# Mutating an antibody against a DUF1398 protein

How can an antibody cover exposed hydrocarbon on a protein while satisfying the charges and backbone groups around it? That is the problem posed by a largely helical site on a DUF1398 domain-containing protein from Hyphomicrobiales.

Target: MNTATIAECMTASFADTPFPLVVQKLAGAGVVSYRTDLMALRNTYYDGGSESFDERVPLADAPAIAATFDAGGVAETVKAIQRREIGYAEFLRRIMAAGCASYEVFFGGRKAVYVGRDGNAYVEPFPAAKT

Starting antibody Fv: VH: QVQLQQSGAELMNPGASVKISCKSTGYSDNKYLAEWVKQRPGHGLEWMGEIALLLEIVNHNEKFKGKAIFTADASSNTAYMELSSLTSEDSAVYYCARPLSFDIPTLAYWGQGTLVTVSA VL: DVLMTQTPLSLPVSLGDQASISCRSSQTLLKSNGKVRLEWYLQKPGQSPKLLIYKVSNRASGVPDRVSGSGSGTDFTLKISRVEAEDLGVYYCFQNSFLPLTFGGGTKLEIK

Co-folded model of the target and the binder:
């Protein structure tokens, strides 16, 4: 994996580079999936083999993660960032306040999976070419 | 030199479908968005939507969801737009555009436009 | 959707005049990270649009310094200090902050 490009993508995310651009640049760096751990504020990136790369998520003033998972609140927050109504920092804060402890983005599966402390989950497919 | 070359003008019957291509040359990164813009005669510009070429991640203007289908071939740096169930409202020039850079997602590079005319 | 309103719709000028075109958004274009993405495009007859200004005030490559952009919040302005023949055409503002991306209705800069 190209770890310098991965680090650029983190910077770009906090500069509100659109999600489709960021994930395409990550795919070009050799990433096939990544996990954002909001409890630890860390990302882990995986290639198609046995490599992984960890980096810190530089979120200032991170809120407490709510004990219960509000799937509706996560879904609303995803729509807000997809419409560019909020930036990535605010996206992270809102999903944490909605009880999201982690999420994982799967390029081959074309989805993101948001998981709470209680193991409840919300699955968000990538926006489809035919819809 | 960055150049966006669109497919040629189309004269179509009502109810038919048409597929417009937009090939980028001199544009070094096939991972960026392609934007689609409609301009009816005597009207302004209207953003239709965008596609990220490598993973084919699409954002539609809701107005065109169901009318326009965006696809891509990243290996040839080509974006496609298919218009279905054509009516006179679809008679327009259609442009593709690409961003200046990864972190400056403007409509910096434009194709020459593709005229679609739907006969009465 | 963010409505972009341009005034005037038509702006007749003599060569050498100063021109000013207004663009107003139906909501602030200021994002939570402090960024504003407001752009200006020029379309000459029979041509594709051309990027003039991005991020409110940054000139694109090859755009002369007599063309400038300014504004904040909901109110934005394009100014041309001394109009030349190459400046004639239709000017569009464009907000790139919120989906759907939206253009203003256009302002035709033309000779009196």
């Amino acid at each position: 994996m190209n770890t310098a490009t991965i680090a650029e993508c983190m910077t770009a995310s906090f500069a509100d580079t659109p999600f489709p651009l960021v994930v395409q640049k990550l795919a070009g760096a050799g990433v096939v999936s990544y996990r954002t751990d909001l409890m630890a504020l860390r990302n882990t990136y995986y290639d198609g083999g046995s490599e992984s790369f960890d980096e810190r998520v530089p979120l200032a003033d991170a809120p407490a993660i709510a004990a219960t998972f509000d799937a509706g609140g996560v879904a609303e927050t995803v729509k807000a960032i997809q419409r560019r109504e909020i930036g990535y920092a605010e996206f992270l804060r809102r999903i944490m306040a909605a009880g999201c402890a982690s999420y994982e983005v799967f390029f081959g599966g074309r989805k993101a999976v948001y998981v709470g402390r209680d193991g409840n989950a919300y699955v968000e497919p990538f926006p489809a070419a035919k819809t | 030199q960055v150049q966006l070359q669109q497919s040629g003008a189309e004269l179509m019957n009502p109810g038919a479908s048409v597929k417009i291509s937009c090939k980028s040359t001199g544009y070094s990164d096939n991972k960026y968005l392609a934007e689609w813009v409609k301009q009816r005669p005597g009207h302004g510009l209207e953003w239709m939507g965008e596609i990220a070429l490598l993973l084919e991640i699409v954002n539609h203007n809701e107005k065109f969801k169901g009318k326009a289908i965006f696809t891509a071939d990243a290996s040839s740096n080509t974006a496609y737009m298919e218009l279905s169930s054509l009516t006179s409202e679809d008679s327009a020039v259609y442009y593709c555009a690409r961003p200046l850079s990864f972190d400056i997602p403007t409509l910096a590079y434009w194709g020459q436009g593709t005229l679609v005319t739907v006969s009465a | 959707d963010v409505l972009m309103t341009q005034t005037p719709l038509s702006l007749p000028v003599s060569l050498g005049d100063q021109a000013s075109i207004s663009c107003r958004s139906s909501q602030t274009l200021l994002k939570s990270n402090g960024k504003v993405r407001l752009e200006w495009y020029l379309q000459k007859p029979g041509q594709s649009p051309k990027l003039l200004i991005y991020k409110v005030s940054n000139r694109a490559s090859g755009v002369p310094d007599r063309v400038s952009g300014s504004g904040s919040g909901t109110d934005f302005t394009l100014k041309i200090s001394r109009v030349e023949a190459e400046d004639l055409g239709v000017y569009y503002c464009f907000q790139n902050s919120f989906l759907p991306l939206t253009f203003g209705g256009g302002t035709k800069l033309e000779i009196k």

All complexes here are modelled, so every binding outcome is a prediction, not a measurement. H: and L: mark the antibody's heavy and light chains, each numbered sequentially; unprefixed residues belong to the target. Each variant is built on and compared with the current lead, initially the starting antibody.

## F to K at position L:98

Problem: Briefly, what does this CDR-L3 mutation do to predicted binding?

Solution: It improves it. The phenylalanine rests against R84 and E85, whereas lysine only grazes R83 and R84. These contacts do not explain the gain, though a positive charge may suit nearby E85. This variant becomes the current lead.

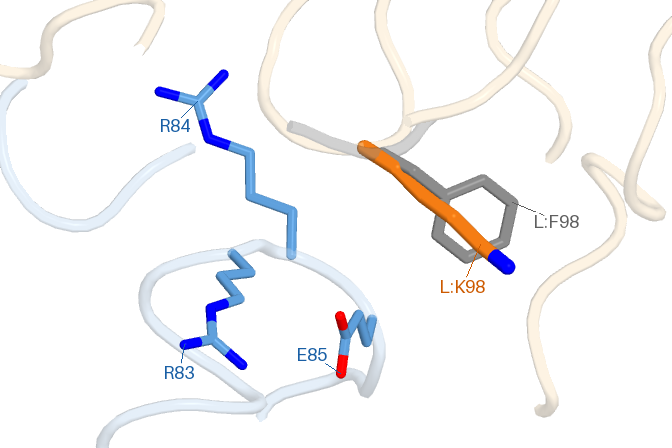
F to K at position L:98 beside R83, R84 and E85, with the old side chain gray, the new orange and target residues blue. Each close-up shows one of several predicted models, with close polar atoms joined by dashes; some don't hold up in repeat predictions, and the text doesn't count them.

## L to F at position H:53, S to R at position L:97

Problem: Does this pair strengthen predicted binding?

Solution: No, it weakens. Either H:53 residue hardly reaches Q24, and L:R97 merely brushes R84 and E85. Meanwhile L:K31 loses its hydrogen bond to the R84 backbone, and L:K35 leaves A15. Bulk added without useful contact may disturb neighbours. Neither mutation is kept.

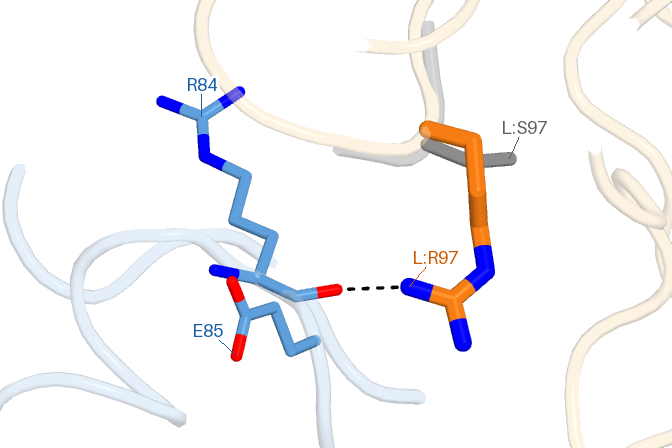
S to R at position L:97, near R84 and E85.

## L to V at position H:54, P to M at position H:105

Problem: Do these mutations make the antibody a weaker predicted binder?

Solution: Yes, weaker. Valine retains the packing and backbone hydrogen bond to Q24. Methionine adds L21 to proline's P18 contact, but L:K35 loses A15. Removing proline might loosen CDR-H3, though the contacts give no clear cause. The current lead stands.

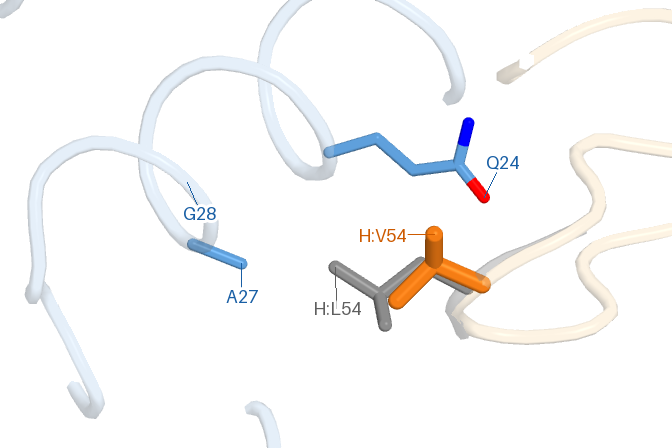
L to V at position H:54, near Q24, A27 and G28.

## F to L at position H:102, N to S at position L:33, K to N at position L:35

Problem: Briefly, how is binding expected to respond?

Solution: It improves. In CDR-H3, phenylalanine contacts A12, T17, L21, V22 and K25. Leucine trades T17 packing for a backbone hydrogen bond and also reaches E8 and C9, perhaps fitting better than a flat ring.

In CDR-L1, serine keeps asparagine's hydrogen bond to D16, adds a backbone one, and packs against A15 and D16. L:N35 replaces packing on A15 with a bond to its backbone. H:D29 also gains a salt bridge with K25. All three mutations carry forward, sharing the credit.

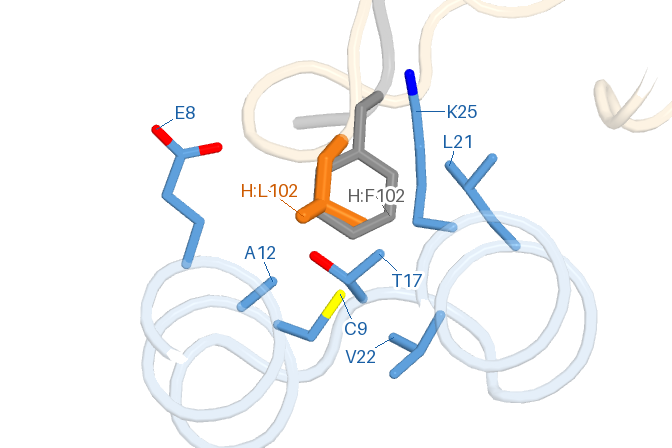
F to L at position H:102 among E8, C9, A12, T17, L21, V22 and K25.

## K to H at position L:31, S to Y at position L:33

Problem: Does this CDR-L1 pair strengthen modelled binding?

Solution: No, it becomes far weaker. Lysine bonds to the R84 backbone and lies against I86; the shorter histidine only skims E85. Tyrosine touches D16 and G87 but forfeits both of serine's hydrogen bonds to D16. Losing these polar anchors together probably explains the drop. Both mutations are discarded.

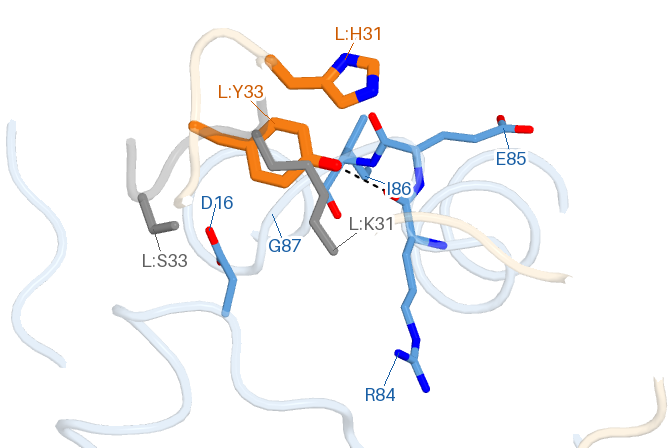
K to H at position L:31 and S to Y at position L:33 near D16, R84 and E85, with the old binder overlaid on the new pose.

## L to N at position H:33, I to Y at position H:57, V to A at position H:58

Problem: Is this variant predicted to bind more weakly?

Solution: Yes. Asparagine still meets P20 and L21, but sets a polar amide against hydrocarbon. Tyrosine adds F19 to isoleucine's P20, F126 and P127 contacts. Alanine keeps A129 while losing A128 and the backbone pairing with P127. The mismatch and losses plausibly outweigh the addition. The current lead stays.

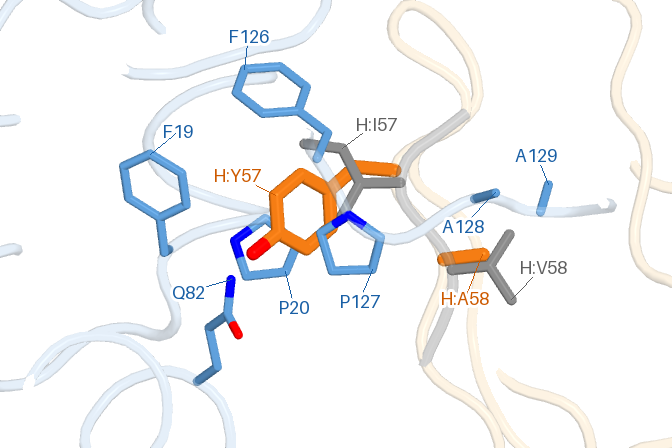
I to Y at position H:57 and V to A at position H:58, near F19, P20 and F126 to A129.

## L to I at position H:33, P to L at position H:99

Problem: Briefly, what happens to computed binding?

Solution: It improves. Both positions keep their partners: P20 and L21 for H:33, and L21 for H:99. New backbone hydrogen bonds join H:Y32 to Q24 and H:L100 to K25. Reshaping these nonpolar side chains may seat the loops better against the helix. Both mutations enter the current lead.

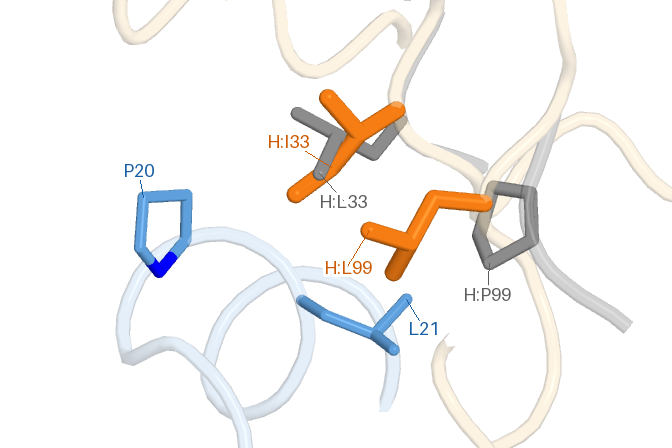
L to I at position H:33 and P to L at position H:99, beside P20 and L21.

## L to A at position H:100, S to D at position L:32, K to F at position L:98

Problem: Does this combination strengthen predicted binding?

Solution: No, it stays about the same. Alanine preserves the backbone bond to K25. Where serine makes little contact, aspartate packs on I86 and bonds to the G87 backbone, but approaches the like charges of D16 and E90. Phenylalanine still touches E85 but loses the salt bridge that L:K98 makes in the current lead. Elsewhere, two hydrogen bonds form and the H:D29 salt bridge breaks. Gains and losses may cancel; nothing is adopted.

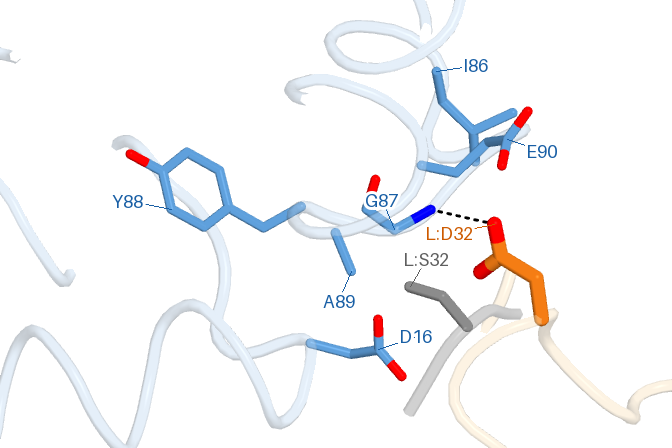
S to D at position L:32, near D16, I86, G87 and E90.

## L to F at position H:55, L to A at position H:100, R to F at position L:37

Problem: Do these mutations weaken predicted binding?

Solution: No, it is essentially unchanged. H:F55 adds F126 to leucine's V23, Q24, A27 and F107 contacts, and H:A100 still bonds to K25. L:F37 swaps arginine's hydrogen bonds to the A15 and D16 backbone for packing on D16. Extra packing may offset lost bonds. The current lead remains.

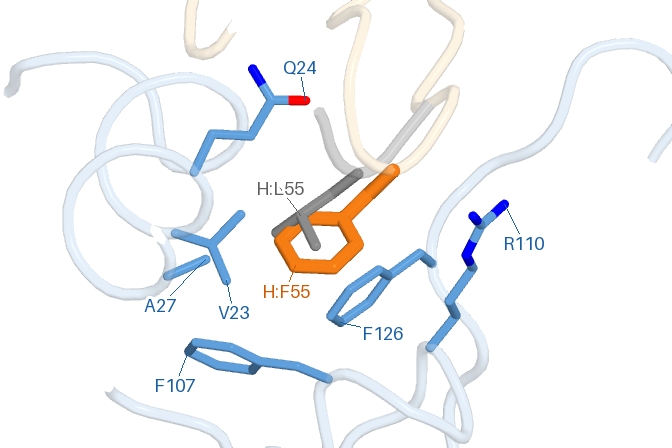
L to F at position H:55 among V23, Q24, A27, F107, R110 and F126.

## S to G at position L:32

Problem: Briefly, how does this CDR-L1 mutation affect modelled binding?

Solution: It has no appreciable effect. Serine only grazes D16 and G87 to E90; glycine grazes D16 alone, and L:K31 loses G87. This side chain apparently contributes little. Serine stays.

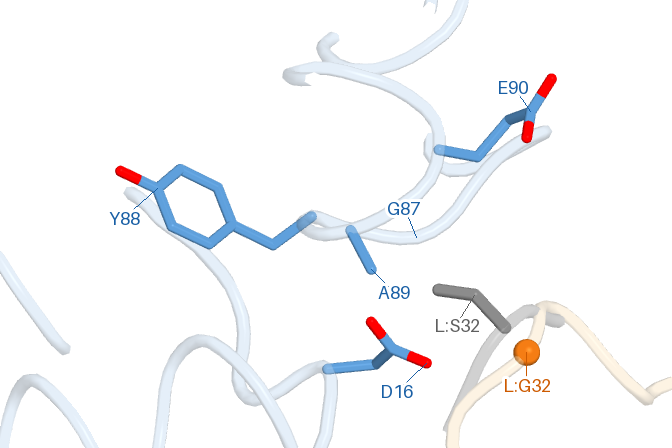
S to G at position L:32, near D16 and G87 to E90.

## L to I at position H:55, S to E at position H:101

Problem: Is this pair expected to strengthen binding?

Solution: No, it stays about level. Isoleucine exchanges A27 for F126 and keeps the backbone bonds to Q24 and R110. Glutamate, like serine, scarcely meets L21, so its charge probably matters little. Neither is retained.

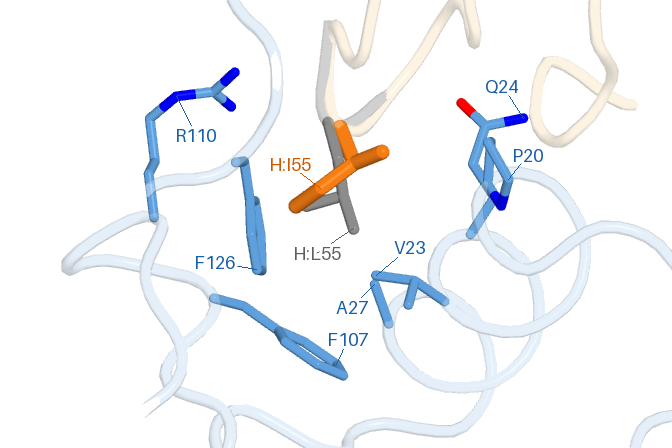
L to I at position H:55, near V23, Q24, A27, F107 and F126.

## I to R at position H:33, L to S at positions H:53 and H:100

Problem: Is this variant a weaker predicted binder?

Solution: Yes, weaker. Arginine keeps L21 but loses P20, and its charge likely suits this nonpolar patch poorly. H:S53 remains marginal to Q24, while H:S100 loses leucine's backbone bond to K25. H:L54 and H:L55 also lose their bonds to Q24, suggesting that the loops shift. All three mutations are dropped.

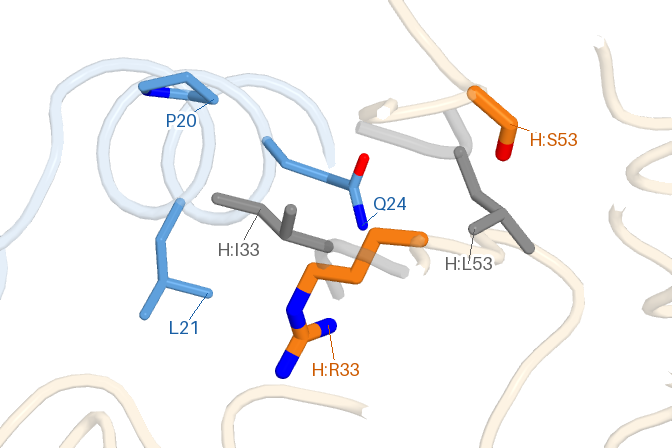
I to R at position H:33 and L to S at position H:53, near P20, L21 and Q24.

## L to I at position H:55

Problem: Briefly, what does this mutation alone do to predicted binding?

Solution: It makes no real difference. F126 again replaces A27, with both backbone bonds intact. This patch seems to accept either isomer. Leucine stays.

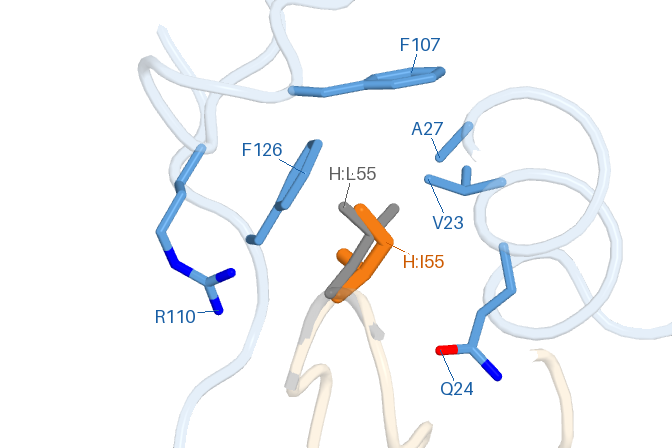
L to I at position H:55 among V23, Q24, A27, F107, R110 and F126.

## L to G at position H:102

Problem: Does this CDR-H3 mutation strengthen computed binding?

Solution: No, it weakens. Glycine makes no lasting contact where leucine packs against E8, C9, A12, L21, V22 and K25 and bonds to T17. K25 also loses its links to H:D29 and H:L100. Leucine probably both fills this pocket and steadies its surroundings, and it is retained.

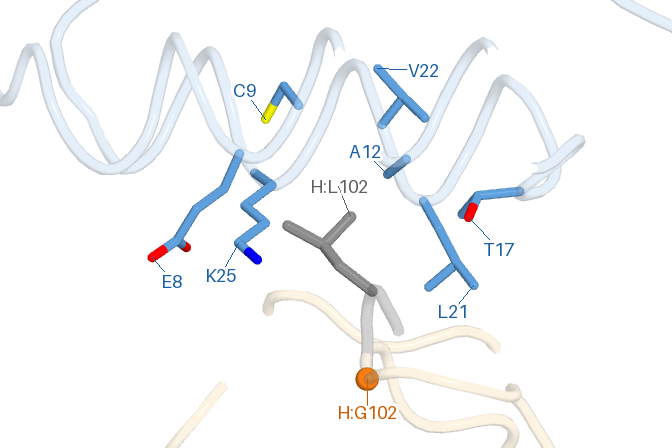
L to G at position H:102 among E8, C9, A12, T17, L21, V22 and K25.

## L to F at position H:54

Problem: Does this CDR-H2 mutation weaken predicted binding?

Solution: No, it is about unchanged. The backbone bond to Q24 persists and the ring adds contact with A27, apparently too little to matter. The current lead holds.

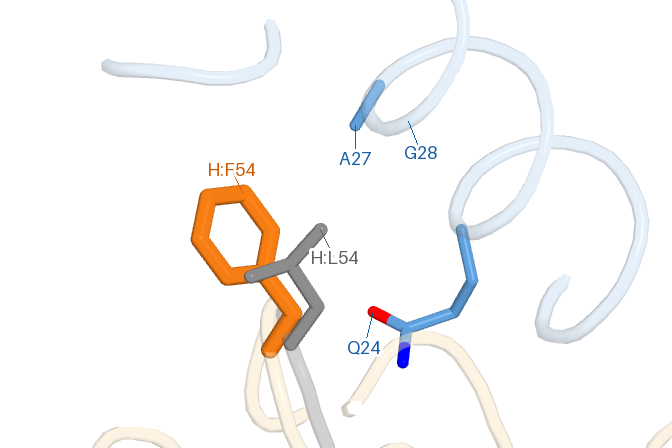
L to F at position H:54, near Q24, A27 and G28.

## L to W at position H:53, L to F at position H:55, L to I at position L:99

Problem: Briefly, how does modelled binding fare?

Solution: It is impaired. Tryptophan, like leucine, hardly reaches Q24, and L:I99 preserves the R83 and R84 contacts. H:F55 loses packing and backbone bonding to Q24, which H:K31 and H:A52 also release. H:F55 keeps Q24 in an earlier variant, so the combination, perhaps through crowding, is the likelier cause. None is kept.

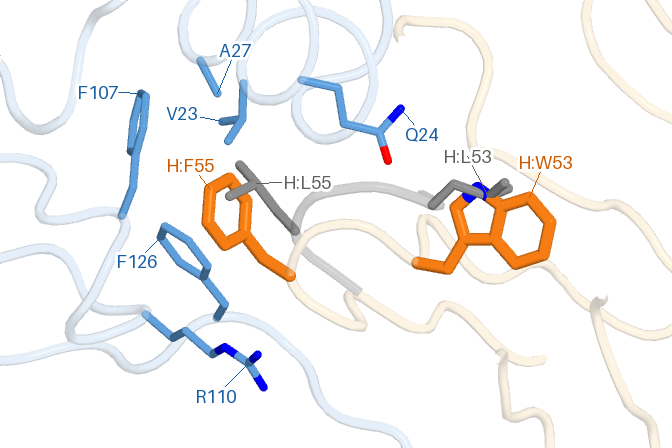
L to F at position H:55 and L to W at position H:53, near V23, Q24, A27 and F107.

## The resulting design

The best design carries H:I33, H:L99, H:L102, L:S33, L:N35 and L:K98. It is predicted to bind far better than the start, with a confidently modelled interface.

Final antibody Fv: VH: QVQLQQSGAELMNPGASVKISCKSTGYSDNKYIAEWVKQRPGHGLEWMGEIALLLEIVNHNEKFKGKAIFTADASSNTAYMELSSLTSEDSAVYYCARLLSLDIPTLAYWGQGTLVTVSA VL: DVLMTQTPLSLPVSLGDQASISCRSSQTLLKSSGNVRLEWYLQKPGQSPKLLIYKVSNRASGVPDRVSGSGSGTDFTLKISRVEAEDLGVYYCFQNSKLPLTFGGGTKLEIK

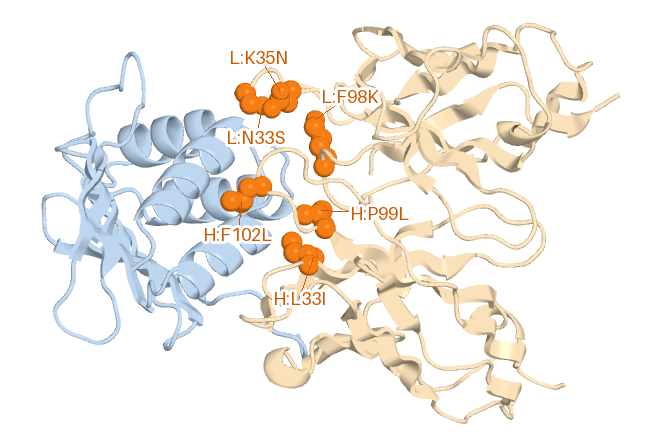
The final complex, target pale blue and binder pale orange, with side chains that differ from the start as orange spheres.

## What this target wants

The predictions favor a hydrophobic centre: leucine at H:102 between A12, L21 and V22, and aliphatic residues at H:33 and H:99 over L21. H:55 accepts leucine or isoleucine against V23 and F107, while H:I57 and H:V58 cover F126 to A129. Backbone bonds to Q24, K25 and R110 accompany this packing.

Around it, they favor polar partners: small L:S33 and L:N35 at A15 and D16, long L:K31 reaching the R84 backbone, and salt bridges from L:K98 to E85, H:D29 to K25 and H:E50 to R84.

They disfavor emptying the H:102 pocket. Judging only from combined mutations, they also disfavor polar residues at H:33, replacing H:L53, and rings at L:31 and L:33 together.